Design of a minibinder against a Geothrix YHS domain protein

This site posed the problem of covering a hydrophobic surface while accommodating the charges around it. On the target, a YHS domain-containing (seleno)protein from Geothrix, the nonpolar W103, I108, V112, F130, I135, F140 and L148 lay among D113, D132, D144 and K151. The 74-residue binder met them mainly with its first two helices. All structures and binding outcomes described here were computed, not measured.

Target: MSRKIPTILFALGLITTGLLAHTATAMTPSARTMNLLGPNVGVEGYDPVSYWSEGGSKPMQGTIKLTYNHAGVNYRFVNEKNLETFKMSPERFLPQYGGYCAWAIGAINQRVDVNPNHYVIRDGKLYLFFSDANIVTHDFWKKDTVALIEKGDAAYGKLLAE

Starting binder: MEELSRSEIQRILREMAEIIENVENGSILIFRAYHILVEDGSPSKAREVLEQKLSPEKAEKMLDLLRELVEASQ

Structure prediction before any mutation:
């Protein structure tokens, strides 16, 4: 049984499909590094472009009807213009730390969910923050921003390397 | 290993926020104490750092919260 393939394929001059390099890439987002709504929705379903001047500088929920998959994550958009803008440079519009709370990553090395309406853009990077009825972690983060970015970058870099 | 639940993390963040509400550089204080626990494994050193800016009662409460985070991440 195991000897049927090599001789016939070799004798018939068949090109093994293995030589054409099957670049079977399974890009599955990891919940360990990405803050996902349900199985694979990024940024809590908010339009990642809407945060930026190109998208009106006001975070807005996207619609499921305008969805684009990037690296295994489904992103939703308010309109086709934002969708097309995102497609040209996806990583430019995405929040730091996979969309986890920037304060929690920097201060206590924890992956904490966010309220997508609490954000800051600094030095061309988008940061999101946790909030509830009593606190908004942005209020603590902004008091020690440079240090918390440095610490958050280090902590998240370790998380990615694991 | 074991991860804290979403509601447990939210409780911890709320209690930490209350403790540092009027503390200058409170987030850095938390960071320093957290990493002493992780790297040195020394509650007494972490408490000492916390007490630079917190009352003994608040420092002990913060230490308990930080131990919850450290134990869950190991």
């Amino acid at each position: 049984m195991s000897r049927k393939i090599p001789t016939i394929l070799f004798a018939l001059g068949l090109i093994t499909t293995g030589l054409l390099a099957h670049t079977a890439t399974a890009m599955t987002p990891s919940a360990r590094t990405m803050n996902l709504l349900g199985p694979n929705v990024g940024v809590e379903g908010y339009d990642p472009v809407s945060y930026w001047s190109e998208g009106g500088s006001k975070p807005m929920q996207g619609t499921i009807k305008l969805t684009y998959n990037h690296a295994g994550v489904n992103y939703r958009f308010v309109n086709e213009k934002n969708l097309e803008t995102f497609k040209m440079s996806p990583e430019r519009f995405l929040p730091q730390y996979g969309g986890y709370c920037a304060w929690a990553i920097g201060a206590i090395n924890q992956r904490v969910d966010v309220n997508p309406n609490h954000y800051v853009i600094r030095d061309g990077k988008l940061y999101l923050f946790f909030s509830d009825a009593n606190i908004v972690t942005h209020d603590f983060w902004k008091k020690d921003t440079v240090a918390l970015i440095e610490k958050g970058d280090a902590a998240y870099g370790k998380l990615l390397a694991e | 290993m074991e991860e804290l639940s979403r509601s447990e993390i939210q409780r911890i963040l709320r209690e930490m926020a209350e403790i540092i509400e009027n503390v200058e550089n409170g987030s850095i204080l938390i960071f320093r104490a957290y990493h002493i626990l992780v790297e040195d494994g020394s509650p007494s050193k972490a408490r000492e750092v916390l007490e630079q800016k917190l009352s003994p009662e608040k420092a002990e409460k913060m230490l308990d919260l930080l131990r919850e985070l450290v134990e869950a991440s190991q």

Each variant was made from, and compared with, the baseline, meaning the best design up to that point. Substitutions always refer to the binder.

Variant 1. I9L altered a helix 1 residue that grazed the target's R111 and V112. It was predicted to be neutral and was not kept. Leucine rested against Q110 and V112, but the binder's I20 lost contact with F140, possibly offsetting any gain.

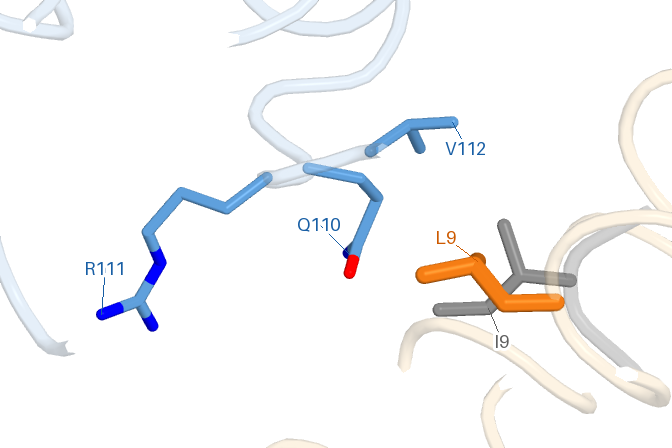
I9L beside target Q110, R111 and V112, with the old side chain gray, the new one orange and target residues blue. Only one of the repeated predictions is pictured each time, with dashes for its possible hydrogen bonds; the text follows the consensus of the predictions, so the two can differ.

Variant 2. L13A/I28V shortened L13, which sat against the target's W103, V112, F130 and T137, and I28 in helix 2, which touched D144. The pair was predicted to diminish binding. No reliable pose emerged. Stripping leucine from that largely nonpolar cluster was a plausible cause, although neither substitution was tested alone.

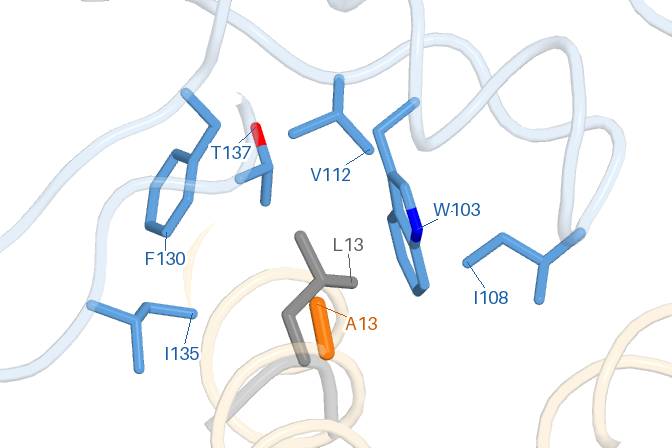
L13A near target W103, V112, F130 and T137, overlaid on the earlier design's pose.

Variant 3. S27Y replaced a helix 2 serine that hydrogen-bonded to the target's W103 and nestled against it and L148. This variant was expected to be a weaker binder. Its placement was uncertain, but tyrosine may have been too large for the space serine occupied.

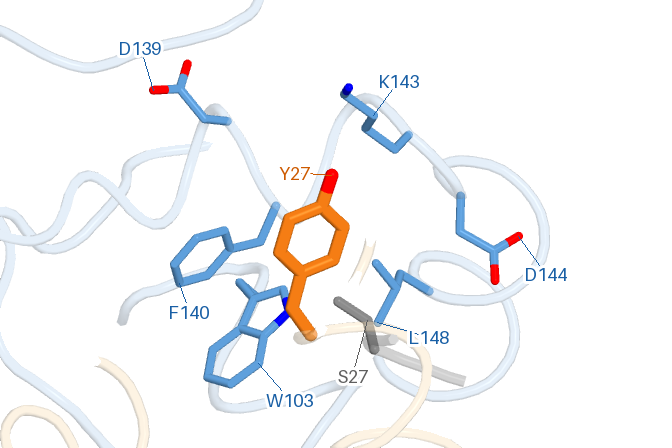
S27Y with target W103, F140, D144 and L148.

Variant 4. N25L changed the loop asparagine that hydrogen-bonded to the target's D144. The substitution was predicted to be deleterious, and the complex could not be modelled with confidence. A bulky nonpolar group probably suited neither the neighbouring carboxylate nor the loop's shape.

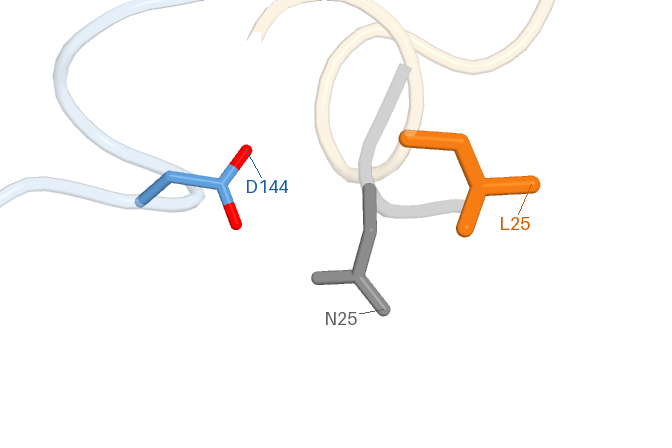
N25L beside target D144, overlaid on the earlier design's pose.

Variant 5. R6K exchanged the helix 1 arginine that formed a salt bridge with the target's D113. It was predicted to boost binding and became the baseline. Lysine kept both the charge pairing and the packing against D113, so the contacts did not explain the gain.

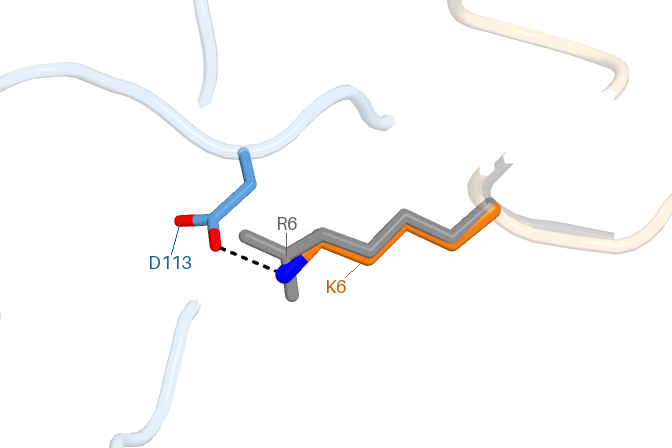
R6K beside target D113.

Variant 6. F31W/Y34Q changed two helix 2 aromatics, F31 against the target's A107 and K151, and Y34 against I108 and N109. The variant was predicted to bind much more tightly, and both substitutions were carried forward. W31 lay against K151, while Q34 touched I108 and hydrogen-bonded to its backbone. A broader ring beside the lysine and the new hydrogen bond could each have helped, but their shares were unresolved.

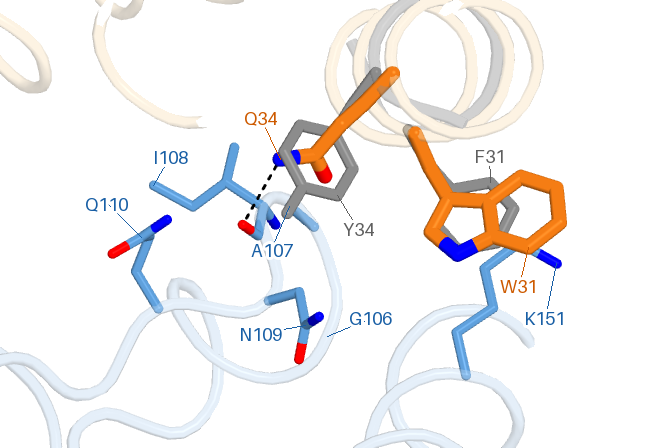
F31W/Y34Q with target A107, I108, N109 and K151.

Variant 7. L13E put an acid in place of the leucine contacting the target's W103, V112, F130 and T137. It was predicted to be very harmful and gave no dependable pose. Burying a carboxylate there, with no positive partner to compensate for lost water, was the likely cost.

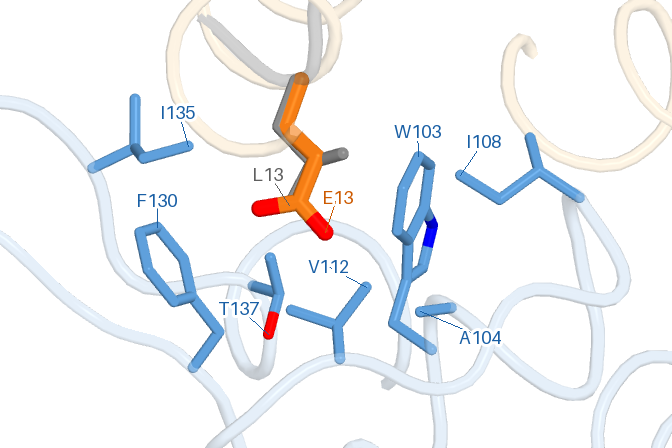
L13E among target W103, V112, F130 and T137, overlaid on the earlier design's pose.

Variant 8. N25R/S73L replaced two hydrogen-bonding residues, N25 at the target's D144 and S73, in helix 4, at Q110. Together they were predicted to diminish binding. R25 formed a salt bridge with D144, whereas L73 only brushed Q110. Either the lost helix 4 bond or a long side chain in the loop may have outweighed the charge pair.

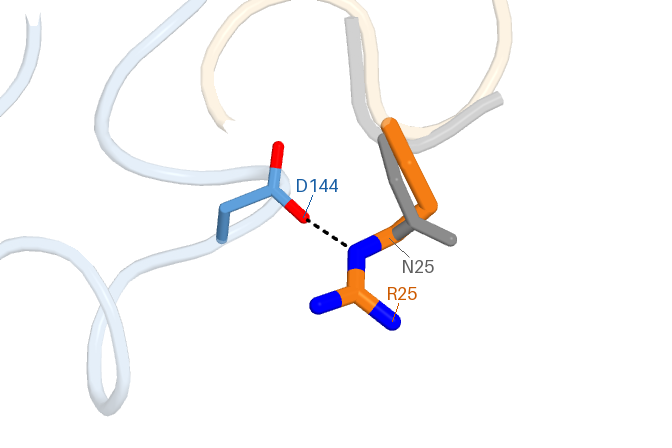
N25R beside target D144.

Variant 9. I20V/S27P trimmed the helix 1 residue touching the target's F140 and replaced the serine bonded to W103. A far weaker binder was expected, and no trustworthy pose was found. Proline removed the hydroxyl and may have distorted helix 2, while valine offered less surface to F140.

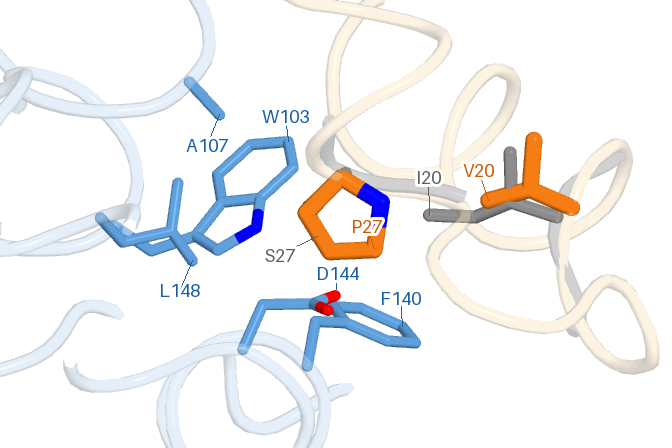
I20V/S27P near target W103, F140 and L148, overlaid on the earlier design's pose.

Variant 10. A17G/E21R altered A17 in helix 1, against the target's I135 and F140, and the loop residue E21, which scarcely reached K143. The combination was predicted to be deleterious. The binder shifted, leaving G17 with only glancing contacts and R21 against N134. Its M16 left I108, R14 left I135, and N25 lost its bond to D144. Glycine may have removed nonpolar support and loosened the helix, though arginine could also have driven the shift.

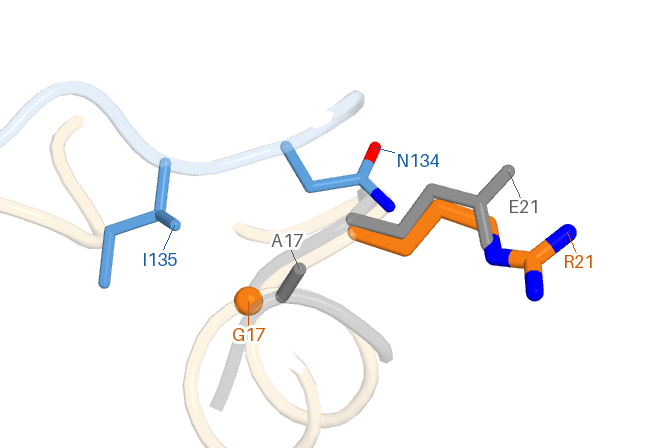
A17G/E21R with target N134 and I135, the old binder overlaid on the new pose.

Variant 11. A17L/I20M changed A17, which touched the target's I135 and F140, and I20, which touched F140. This pair was predicted to be beneficial and entered the baseline. Both new side chains retained those partners and also reached W103. Together they probably filled the space between the target's two aromatic rings more completely.

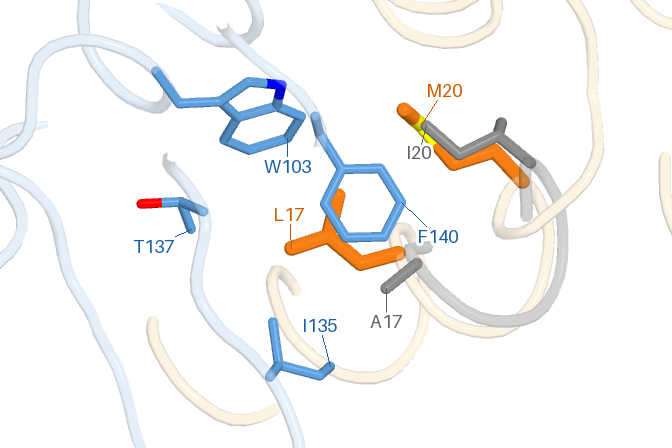
A17L/I20M with target W103, I135 and F140.

Variant 12. I9L/L13I swapped isomers at I9, now against the target's Q110, and L13, against W103, V112, F130 and T137. Predicted binding was essentially unchanged, so the baseline stood. L9 added V112, and I13 traded T137 for I108, with the binder's L17 picking up T137. The cluster apparently accepted either shape at similar volume.

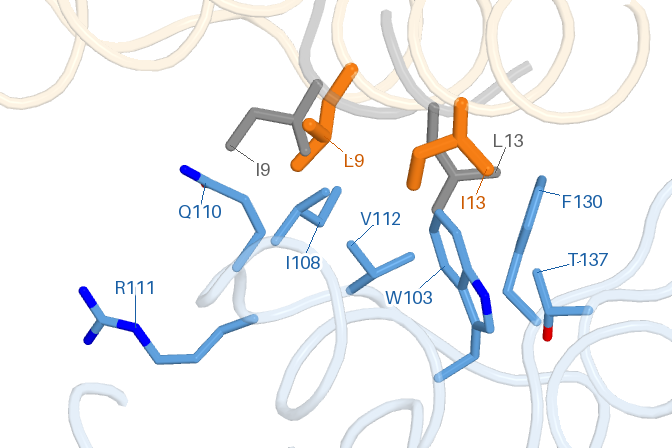
I9L/L13I with target W103, I108, Q110, V112, F130 and T137.

Variant 13. L13I/N25G combined the same change in the nonpolar cluster with removal of the side chain bonded to the target's D144. It was predicted to be harmless, but offered no gain and was not kept. I13 packed as in variant 12, and G25 made little contact with D144. The hydrogen bond thus seemed dispensable here, suggesting that N25L had suffered more from what it added than from what it removed.

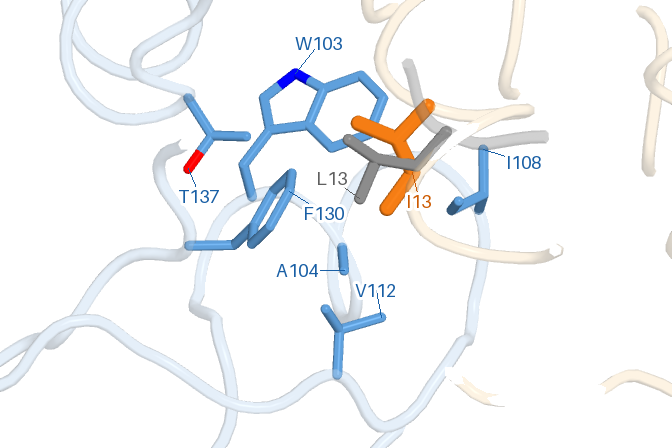
L13I among target W103, I108, V112, F130 and T137.

Variant 14. N25R/S27Q lengthened the residues hydrogen-bonded to the target's D144 and W103, respectively. The variant was predicted to bind far more weakly. R25 paired with D144, and Q27 bonded to D144 and the F140 backbone while touching W103 and L148. However, the hydrogen bond to W103 vanished, the binder's I28 left A147 and L148, and L13 left T137. The larger side chains may have pried apart packing that mattered more than their new polar contacts.

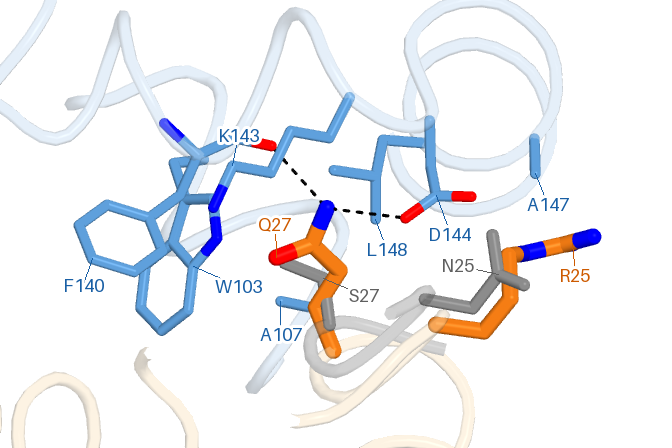
N25R/S27Q with target W103, F140, D144, A147 and L148.

Variant 15. K6H/L17Y replaced the lysine paired with the target's D113 and the leucine against W103, I135 and F140. These substitutions were predicted to be harmful. H6, probably mostly uncharged, lost the salt bridge, and Y17 kept I135 and F140 but not W103. The binder's L13 and R14 also lost contacts with T137 and I135. The missing charge, a poorly fitting ring, or both could have been responsible.

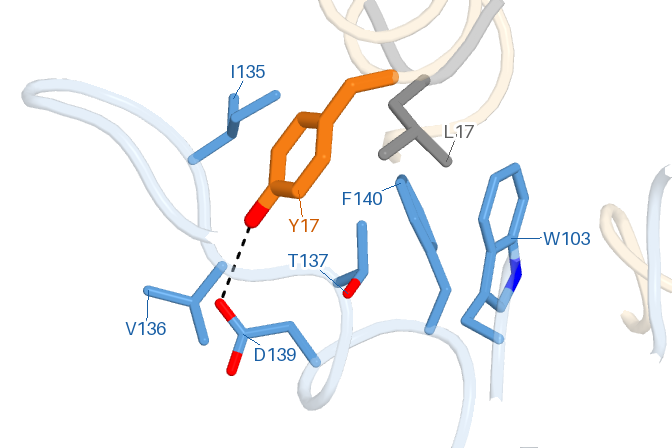
L17Y with target W103, I135, T137 and F140.

Variant 16. R14L/Q34Y replaced R14 in helix 1, which paired with the target's D132 and touched I135, and reverted Q34, which bonded to the I108 backbone. The result was predicted to be neutral and was not adopted. L14 lay against F130, D132 and I135, and Y34 against I108 and N109. Added packing, including S27 and I30 of the binder against W103, may have compensated for the two lost polar interactions.

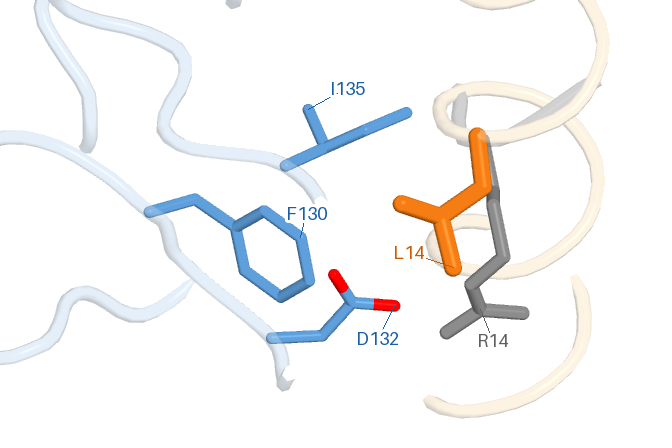
R14L with target F130, D132 and I135.

Variant 17. I28K introduced a charge where isoleucine contacted the target's D144, A147, L148 and K151. It was predicted to diminish binding sharply. K28 touched only D144 and A147, forming no salt bridge, and the binder's N25 lost its bond to D144. Lost nonpolar packing and repulsion from K151 were plausible causes.

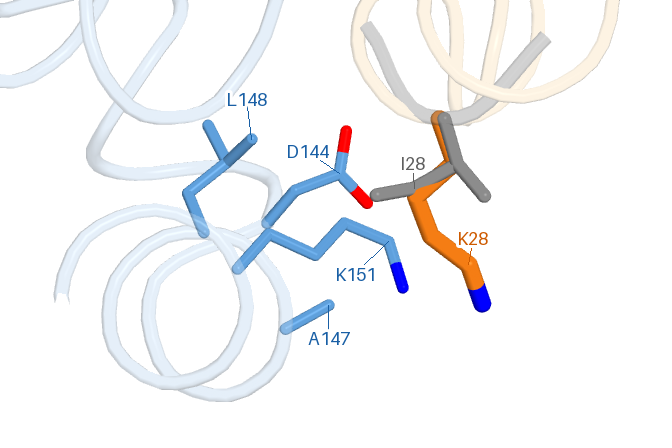
I28K with target D144, A147, L148 and K151.

The best design overall was variant 11, carrying R6K/A17L/I20M/F31W/Y34Q. It had a confidently modelled interface and was expected to be a much stronger binder than the starting design.

Final binder: MEELSKSEIQRILREMLEIMENVENGSILIWRAQHILVEDGSPSKAREVLEQKLSPEKAEKMLDLLRELVEASQ

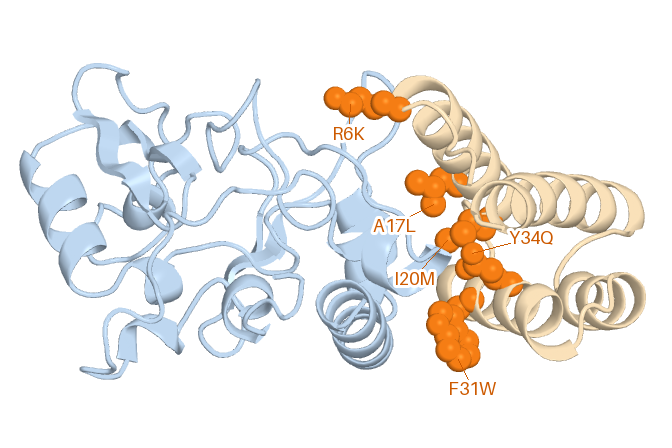
The final complex, with the target pale blue, the binder pale orange and side chains that differ from the start as orange spheres.

The predictions favored a well-filled aliphatic face on binder helix 1: leucine or isoleucine at 13 against the target's W103, V112 and F130, and leucine at 17 with methionine at 20 against W103 and F140. On helix 2, they favored a small serine at 27 beside W103, isoleucine at 28 against A147 and L148, and the pairing of tryptophan at 31, on K151, with glutamine at 34, at I108. Lysine was the preferred partner for D113 at position 6. Positions 9, 14 and 34 appeared more tolerant, and loop position 25 accepted asparagine or glycine.

The clearest things to avoid were an acid at 13, a lysine at 28 and bulky side chains at 25 or 27. Shrinking the nonpolar core, proline at 27 and tyrosine at 17 were also suspect, though seen only alongside other substitutions. Extra polar contacts with D144 brought no predicted benefit in the variants that made them, so the packing around W103 deserved priority.